Engineer: What is the target, and where does the binder sit?

Analyst: It is a STAS-like domain-containing protein from Bacteroides caecimuris, possibly just one domain of it. The site is mostly helical, mixing polar and hydrophobic patches. All structures and outcomes here are computed, with none measured experimentally.

Engineer: The target sequence is: MKEIKVDNLVTLHQGVIPNEGKPIYDQIKEALNKKEEVSLDFAGIELMTTAFLNVAIGNLYKDYSSDFIKQYLKLQNVSVENARRIKKVTDTAKLFYKDTALFEKNIKSILDGDIK

Our starting minibinder, the first parent sequence, is: SEVDYEIVYKAAYEYFGMDEEEEDDGQNIFLEELKDKKGNTYFLVFPRPYGKYYLFLFRDGKLYFIKEL

In silico complex, binder last:
Amino acid sequence: MKEIKVDNLVTLHQGVIPNEGKPIYDQIKEALNKKEEVSLDFAGIELMTTAFLNVAIGNLYKDYSSDFIKQYLKLQNVSVENARRIKKVTDTAKLFYKDTALFEKNIKSILDGDIK
Amino acid sequence: SEVDYEIVYKAAYEYFGMDEEEEDDGQNIFLEELKDKKGNTYFLVFPRPYGKYYLFLFRDGKLYFIKEL
Repeated sequence: MKEIKVDNLVTLHQGVIPNEGKPIYDQIKEALNKKEEVSLDFAGIELMTTAFLNVAIGNLYKDYSSDFIKQYLKLQNVSVENARRIKKVTDTAKLFYKDTALFEKNIKSILDGDIK
Repeated sequence: SEVDYEIVYKAAYEYFGMDEEEEDDGQNIFLEELKDKKGNTYFLVFPRPYGKYYLFLFRDGKLYFIKEL
């Protein structure tokens, strides 16, 4: 099992800078692609924002089902308050990625018309 | 990506008049970066609870509204 300690990857012991979520996302994605269990450890982190969590965790829902993520990604040392923030983020990400295919035609017409 | 997402999220929350720290758990913003073939950067933005997608151009540290989808 791979273990990721969030406090090793963020500044000021806080999950608040969205771009600091990218290394976390990358390490989780690496484990998921290998079908390896991965633990994300929030010890020492009290403050976190939905923007940071969108980048670190929410973006995983683009490429992986919720069931797959639940099977392989484990969260540790999460307060009740932060568990609610994470759930809000993951629920929103699921909705976002479920529905974007419905609007792909409009997006293609605005951006280039040649998006494949 | 070379985009500073802190700037993008701040601009998005400001555009929709939302506060990330709101205790109403139904409110937050999700967004995804998109590029066109010329290299212009856009964001597809999904503010809950509105339930709609909003397309913005991101240029010079600012969001410029294009269209609601």

In the binder's opening loop, what does V3→M do?

Analyst: It gives a predicted loss. Valine's backbone hydrogen bonds to target N19, whereas methionine hardly reaches it. A backbone bond needs no particular side chain, so the loop may be shifting.

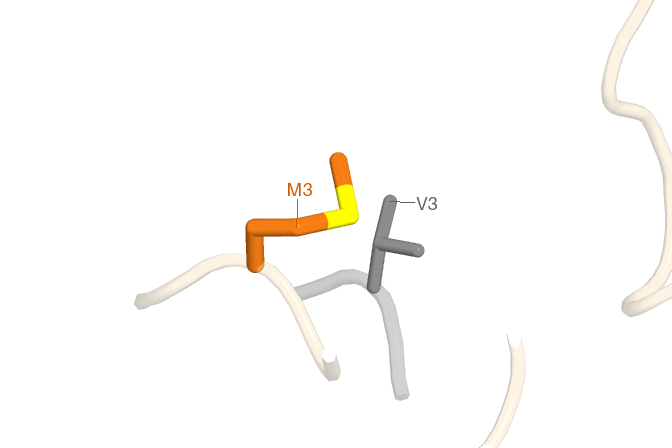
V3→M, with no target residue near enough to draw; close-ups show old side chains gray, new ones orange and target residues blue. Dashes in these pictures mark polar contacts in a single prediction; only those that persist from model to model count as bonds in the text.

Engineer: And L44→M, on the second strand?

Analyst: Also a predicted loss. Methionine keeps leucine's packing on target F96 and I107 and adds T100, but binder E20 loses its hold on target T49. The local contacts don't explain the decline.

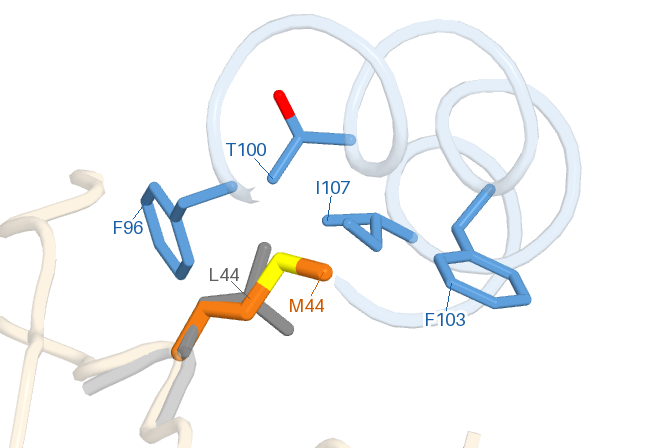
L44→M with target F96, T100, F103 and I107.

Engineer: What about Y53→I, on the third strand?

Analyst: The prediction is essentially unchanged, so the parent sequence stays. Tyrosine packs on target F96 and F103 and hydrogen bonds to the backbone of L95 and F96. Isoleucine retains only the F96 packing, suggesting those bonds are dispensable.

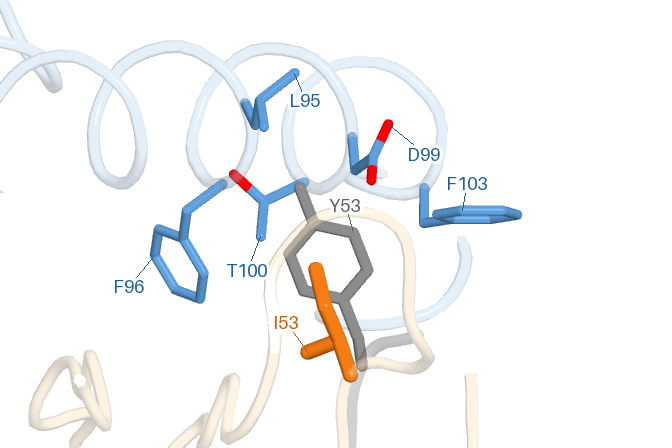
Y53→I with target L95, F96, D99, T100 and F103.

Engineer: In the first helix, how does Y9→W fare?

Analyst: It brings a predicted gain and becomes the parent sequence. Tyrosine touches target P18 and A51 and hydrogen bonds to N54. Tryptophan gives up that bond but lies against all of them plus V55. Covering this largely nonpolar patch with a broader ring seems worth more than the hydroxyl.

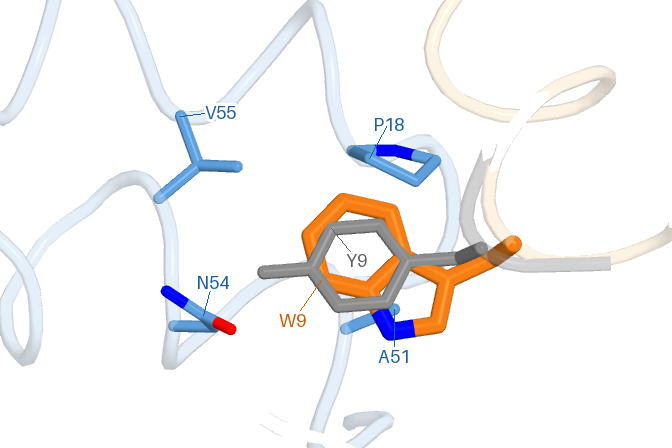
Y9→W with target P18, A51, N54 and V55.

Engineer: What about V3→L + L34→W?

Analyst: The pair shows a predicted loss. L3 preserves the backbone bond to target N19, and W34, on the first strand, extends from target L111 to E104 and I107. Binder Y5 and L55 lose packing elsewhere, perhaps offsetting that reach, but neither edit can be singled out.

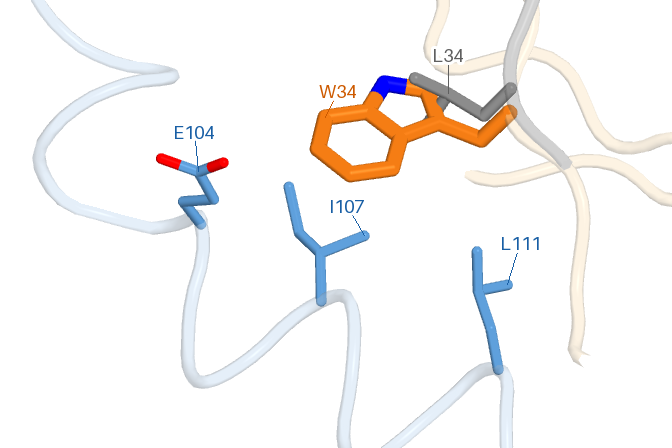
L34→W with target E104, I107 and L111.

Engineer: And Y53→L?

Analyst: No real predicted change, and it isn't kept. Leucine matches tyrosine's packing on target F96, D99 and T100 without the hydrogen bonds. As with isoleucine, hydrophobic contact appears sufficient.

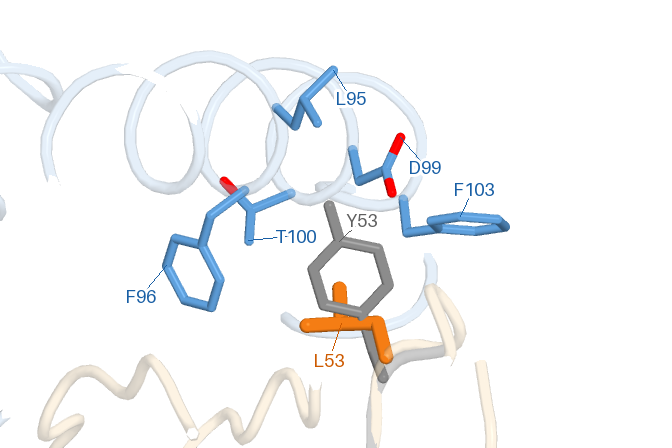
Y53→L with target L95, F96, D99, T100 and F103.

Engineer: How about Y5→H + E23→D?

Analyst: A predicted loss follows. In the helix, Y5 covers target P18, N19 and V55, while the smaller histidine reaches only P18. In the loop, the shorter aspartate trades hydrogen bonds with target T50 and K88 for a salt bridge to R84. Either retreat could be responsible.

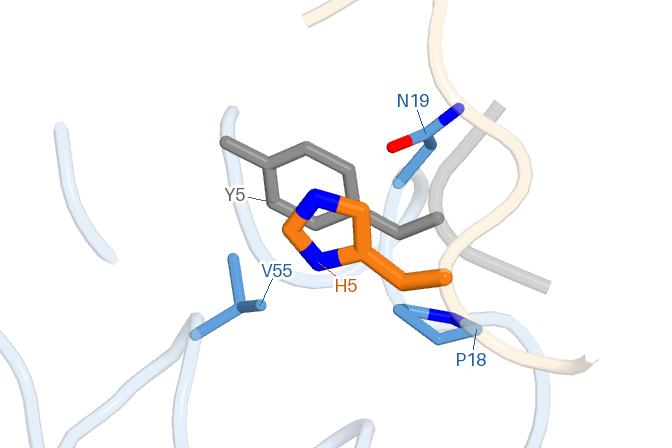
Y5→H with target P18, N19 and V55.

Engineer: What comes of E6→Q + N28→Y?

Analyst: A predicted gain, and both join the parent sequence. Q6 rests on target P18 just as glutamate does. On the first strand, N28 only grazes target T50, K88 and T92, whereas tyrosine packs against them and hydrogen bonds to T92 and the K88 backbone. A ring with a polar tip suits that mixed surface and is the likelier contributor, though it isn't tested alone.

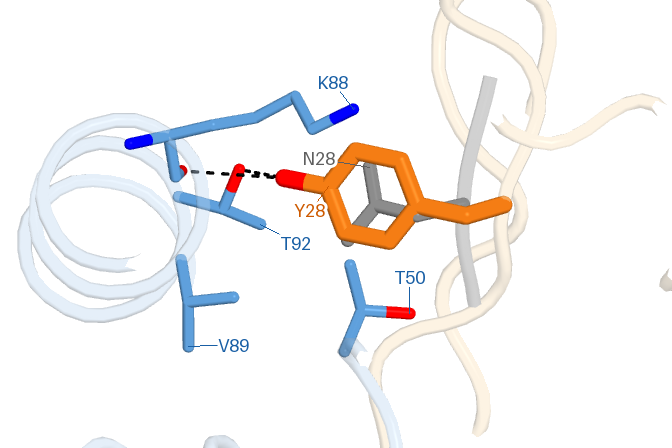
N28→Y with target T50, K88, V89 and T92.

Engineer: On the second strand, what about L44→G + F46→M?

Analyst: Together they produce a predicted loss. Glycine all but abandons leucine's packing on target F96 and T100. Methionine keeps F96 but loses phenylalanine's contact with T92 and L95. The hydrophobic center is probably left underfilled.

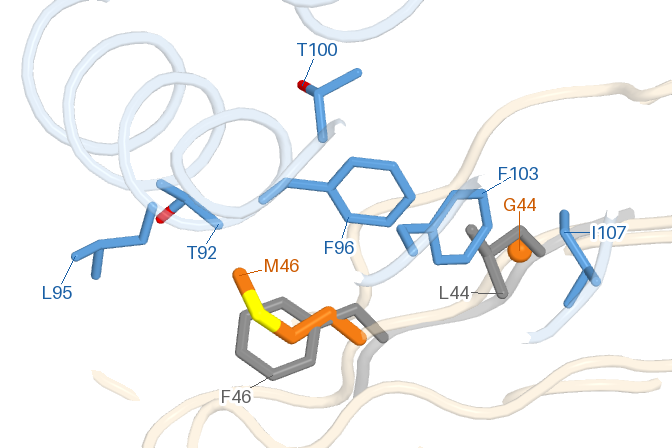
L44→G + F46→M with target T92, L95, F96, T100, F103 and I107.

Engineer: And D4→Q + L44→Y?

Analyst: That too is a predicted loss. Loop position 4 skims target N19 either way, and tyrosine touches target F96 and T100 as leucine does. Binder Y53 loses target F103, possibly through crowding, but the cause is unclear.

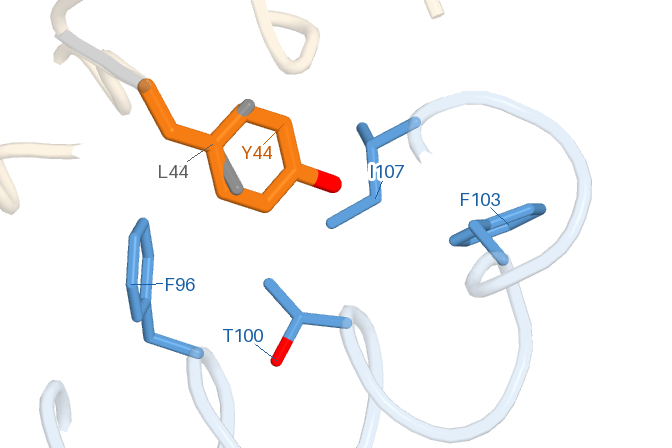
L44→Y with target F96, T100, F103 and I107.

Engineer: How does K35→L + L69→F do?

Analyst: This variant yields a predicted gain, and both edits carry forward. Position 35, on the first strand, remains barely in reach of target L111. At the end of the fourth strand, phenylalanine keeps leucine's contacts with target F103 and I107 and adds N106. The ring plausibly covers that helix better, although the edits share the credit.

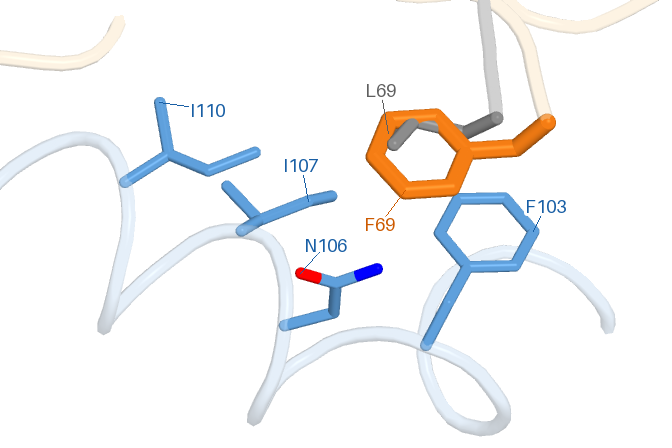
L69→F with target F103, N106, I107 and I110.

Engineer: On the first strand, what about F30→L + E32→D?

Analyst: The predicted loss is large, and the variant has no reliable modelled pose. In the parent sequence, F30 nestles among target N54, G58, V89, T92, A93, F96 and Y97, while E32 forms a salt bridge with K62. Smaller side chains might fail to fill that pocket or reach the lysine, but the new contacts are unknown.

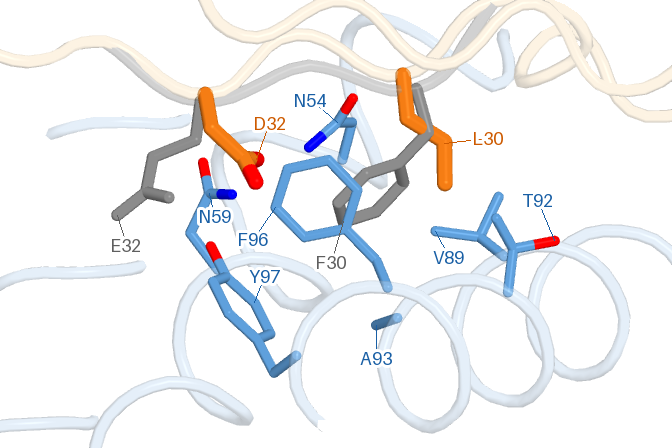
F30→L + E32→D laid onto the parent sequence's pose, with target N54, V89, T92, A93, F96 and Y97.

Engineer: And S1→Y + W9→M?

Analyst: Here too the predicted loss is large. The terminal residue goes from no steady contact to brushing target K22. Methionine keeps target P18, A51 and N54 but loses V55. A flexible chain may replace the broad ring poorly, though that edit isn't isolated.

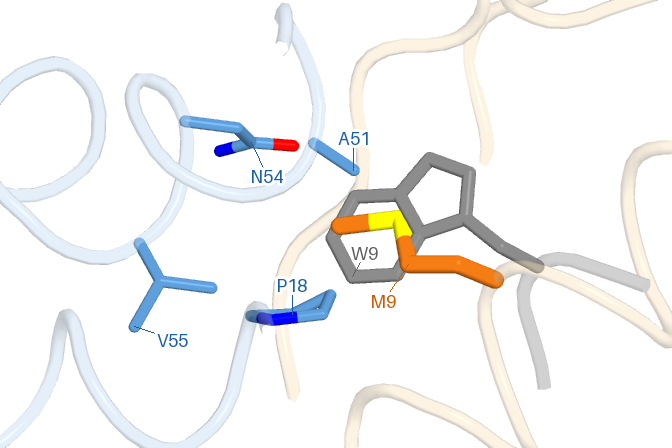
W9→M with target P18, A51, N54 and V55.

Engineer: What does Y5→R + L31→A do?

Analyst: It causes a steep predicted loss. Arginine retains the backbone bond to target N19 but none of tyrosine's packing. On the first strand, L31 makes backbone hydrogen bonds to target N54 and N59, and alanine holds no steady contact. Both changes could matter.

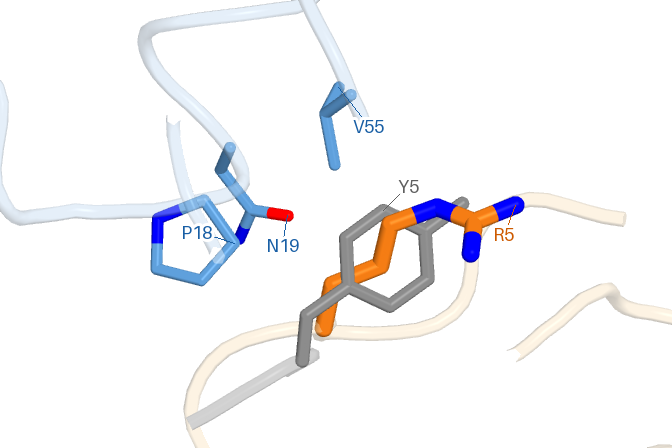
Y5→R with target P18, N19 and V55.

Engineer: How about E32→Q + L34→Y?

Analyst: The prediction stays about level, so neither is kept. Glutamine swaps the salt bridge with target K62 for a hydrogen bond to Y97, and tyrosine adds target I107 to leucine's L111 contact. The salt bridge looks replaceable, at least in this pairing.

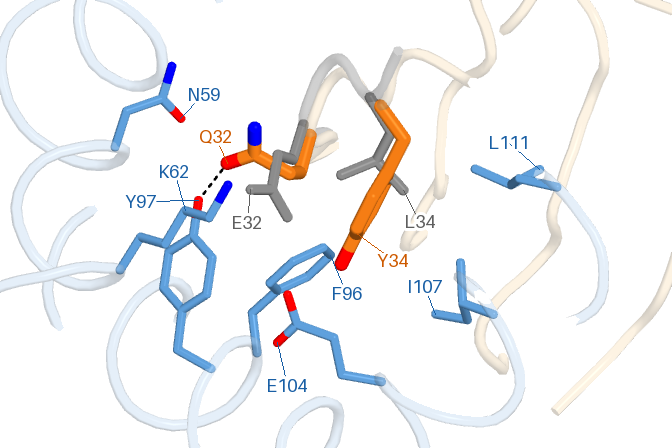
E32→Q + L34→Y with target K62, F96, Y97, I107 and L111.

Engineer: And D36→K + L44→I?

Analyst: They bring a large predicted loss. On the first strand, lysine drops aspartate's contact with target L111. Isoleucine keeps target F96 but exchanges T100 and I107 for F103, and binder L34 and K37 lose contacts too. Charge reversal or altered branching might unsettle this end of the interface.

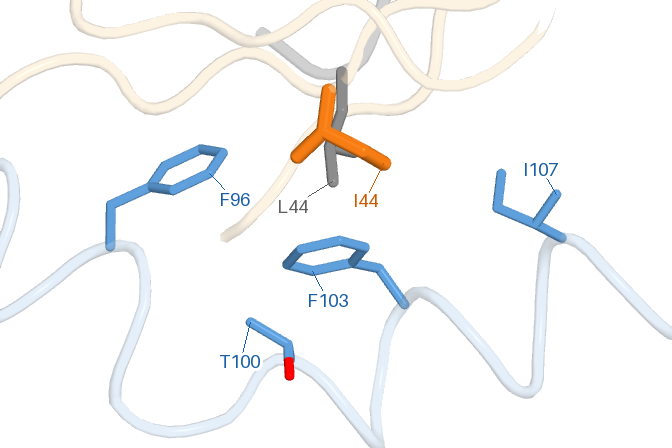
L44→I with target F96, T100, F103 and I107.

Engineer: What about L31→R by itself?

Analyst: The predicted loss is severe, with no trustworthy pose. Leucine's bonds to target N54 and N59 come from its backbone, so they alone don't explain this. Its side chain may help position the strand, a job a long, charged residue could do poorly.

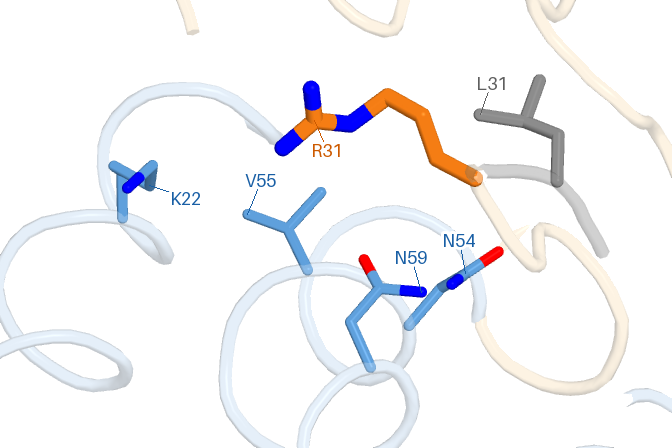
L31→R laid onto the parent sequence's pose, with target K22, N54, V55 and N59.

Engineer: And W9→F + L31→M?

Analyst: Another large predicted loss. Neither new residue keeps steady contact, so the packing around target P18 and V55 disappears along with the backbone bonds to N54 and N59. Even conservative edits here apparently shift the pose, though their effects can't be separated.

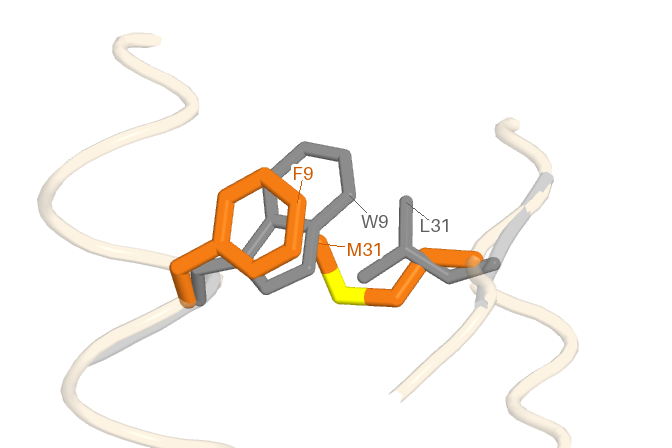
W9→F + L31→M, with the old binder laid onto the new pose and no target residue near enough to draw.

Engineer: How does K37→Y + I66→Y fare?

Analyst: It comes out as a predicted loss. Loop residue 37 moves from target D112 to L111. Position 66, on the fourth strand, goes from grazing target I110 to packing on L111 and hydrogen bonding to D114. Binder L34 and D36 lose L111, so the rings may merely displace existing contacts.

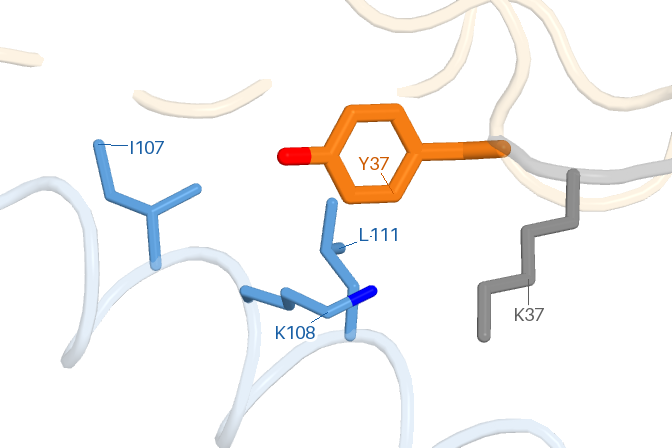
K37→Y with target I107, K108 and L111, the old binder laid onto the new pose.

Engineer: Which design is best overall?

Analyst: The one carrying E6→Q + Y9→W + N28→Y + K35→L + L69→F. It shows a large predicted gain over the start and a confidently modelled interface, though whether it really binds is unknown.

Its sequence is: SEVDYQIVWKAAYEYFGMDEEEEDDGQYIFLEELLDKKGNTYFLVFPRPYGKYYLFLFRDGKLYFIKEF

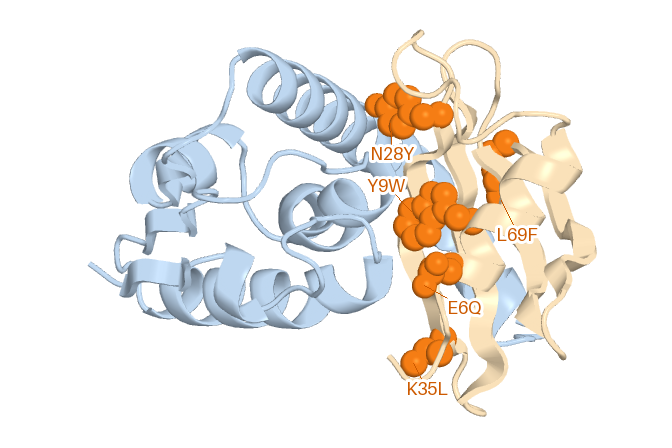
The final complex, with the target pale blue, the binder pale orange and side chains that differ from the start as orange spheres.

Engineer: So what does this target want from a binder?

Analyst: The predictions favor aromatic coverage of its helices. Binder Y5 and W9 cover target P18 and V55, Y28 combines packing with hydrogen bonds at K88 and T92, and F69 lies over F103 and I107. Of these, only W9 is supported by an isolated edit. Around target F96, they favor keeping binder F30, L44 and F46, with L31 supplying backbone bonds to target N54 and N59.

Binder position 53 tolerates leucine or isoleucine, and 32 appears to accept glutamine. The predictions argue against shrinking the rings at binder positions 5, 9, 30 and 46, replacing L31 or L44, or assuming that extra bulk near target L111 helps.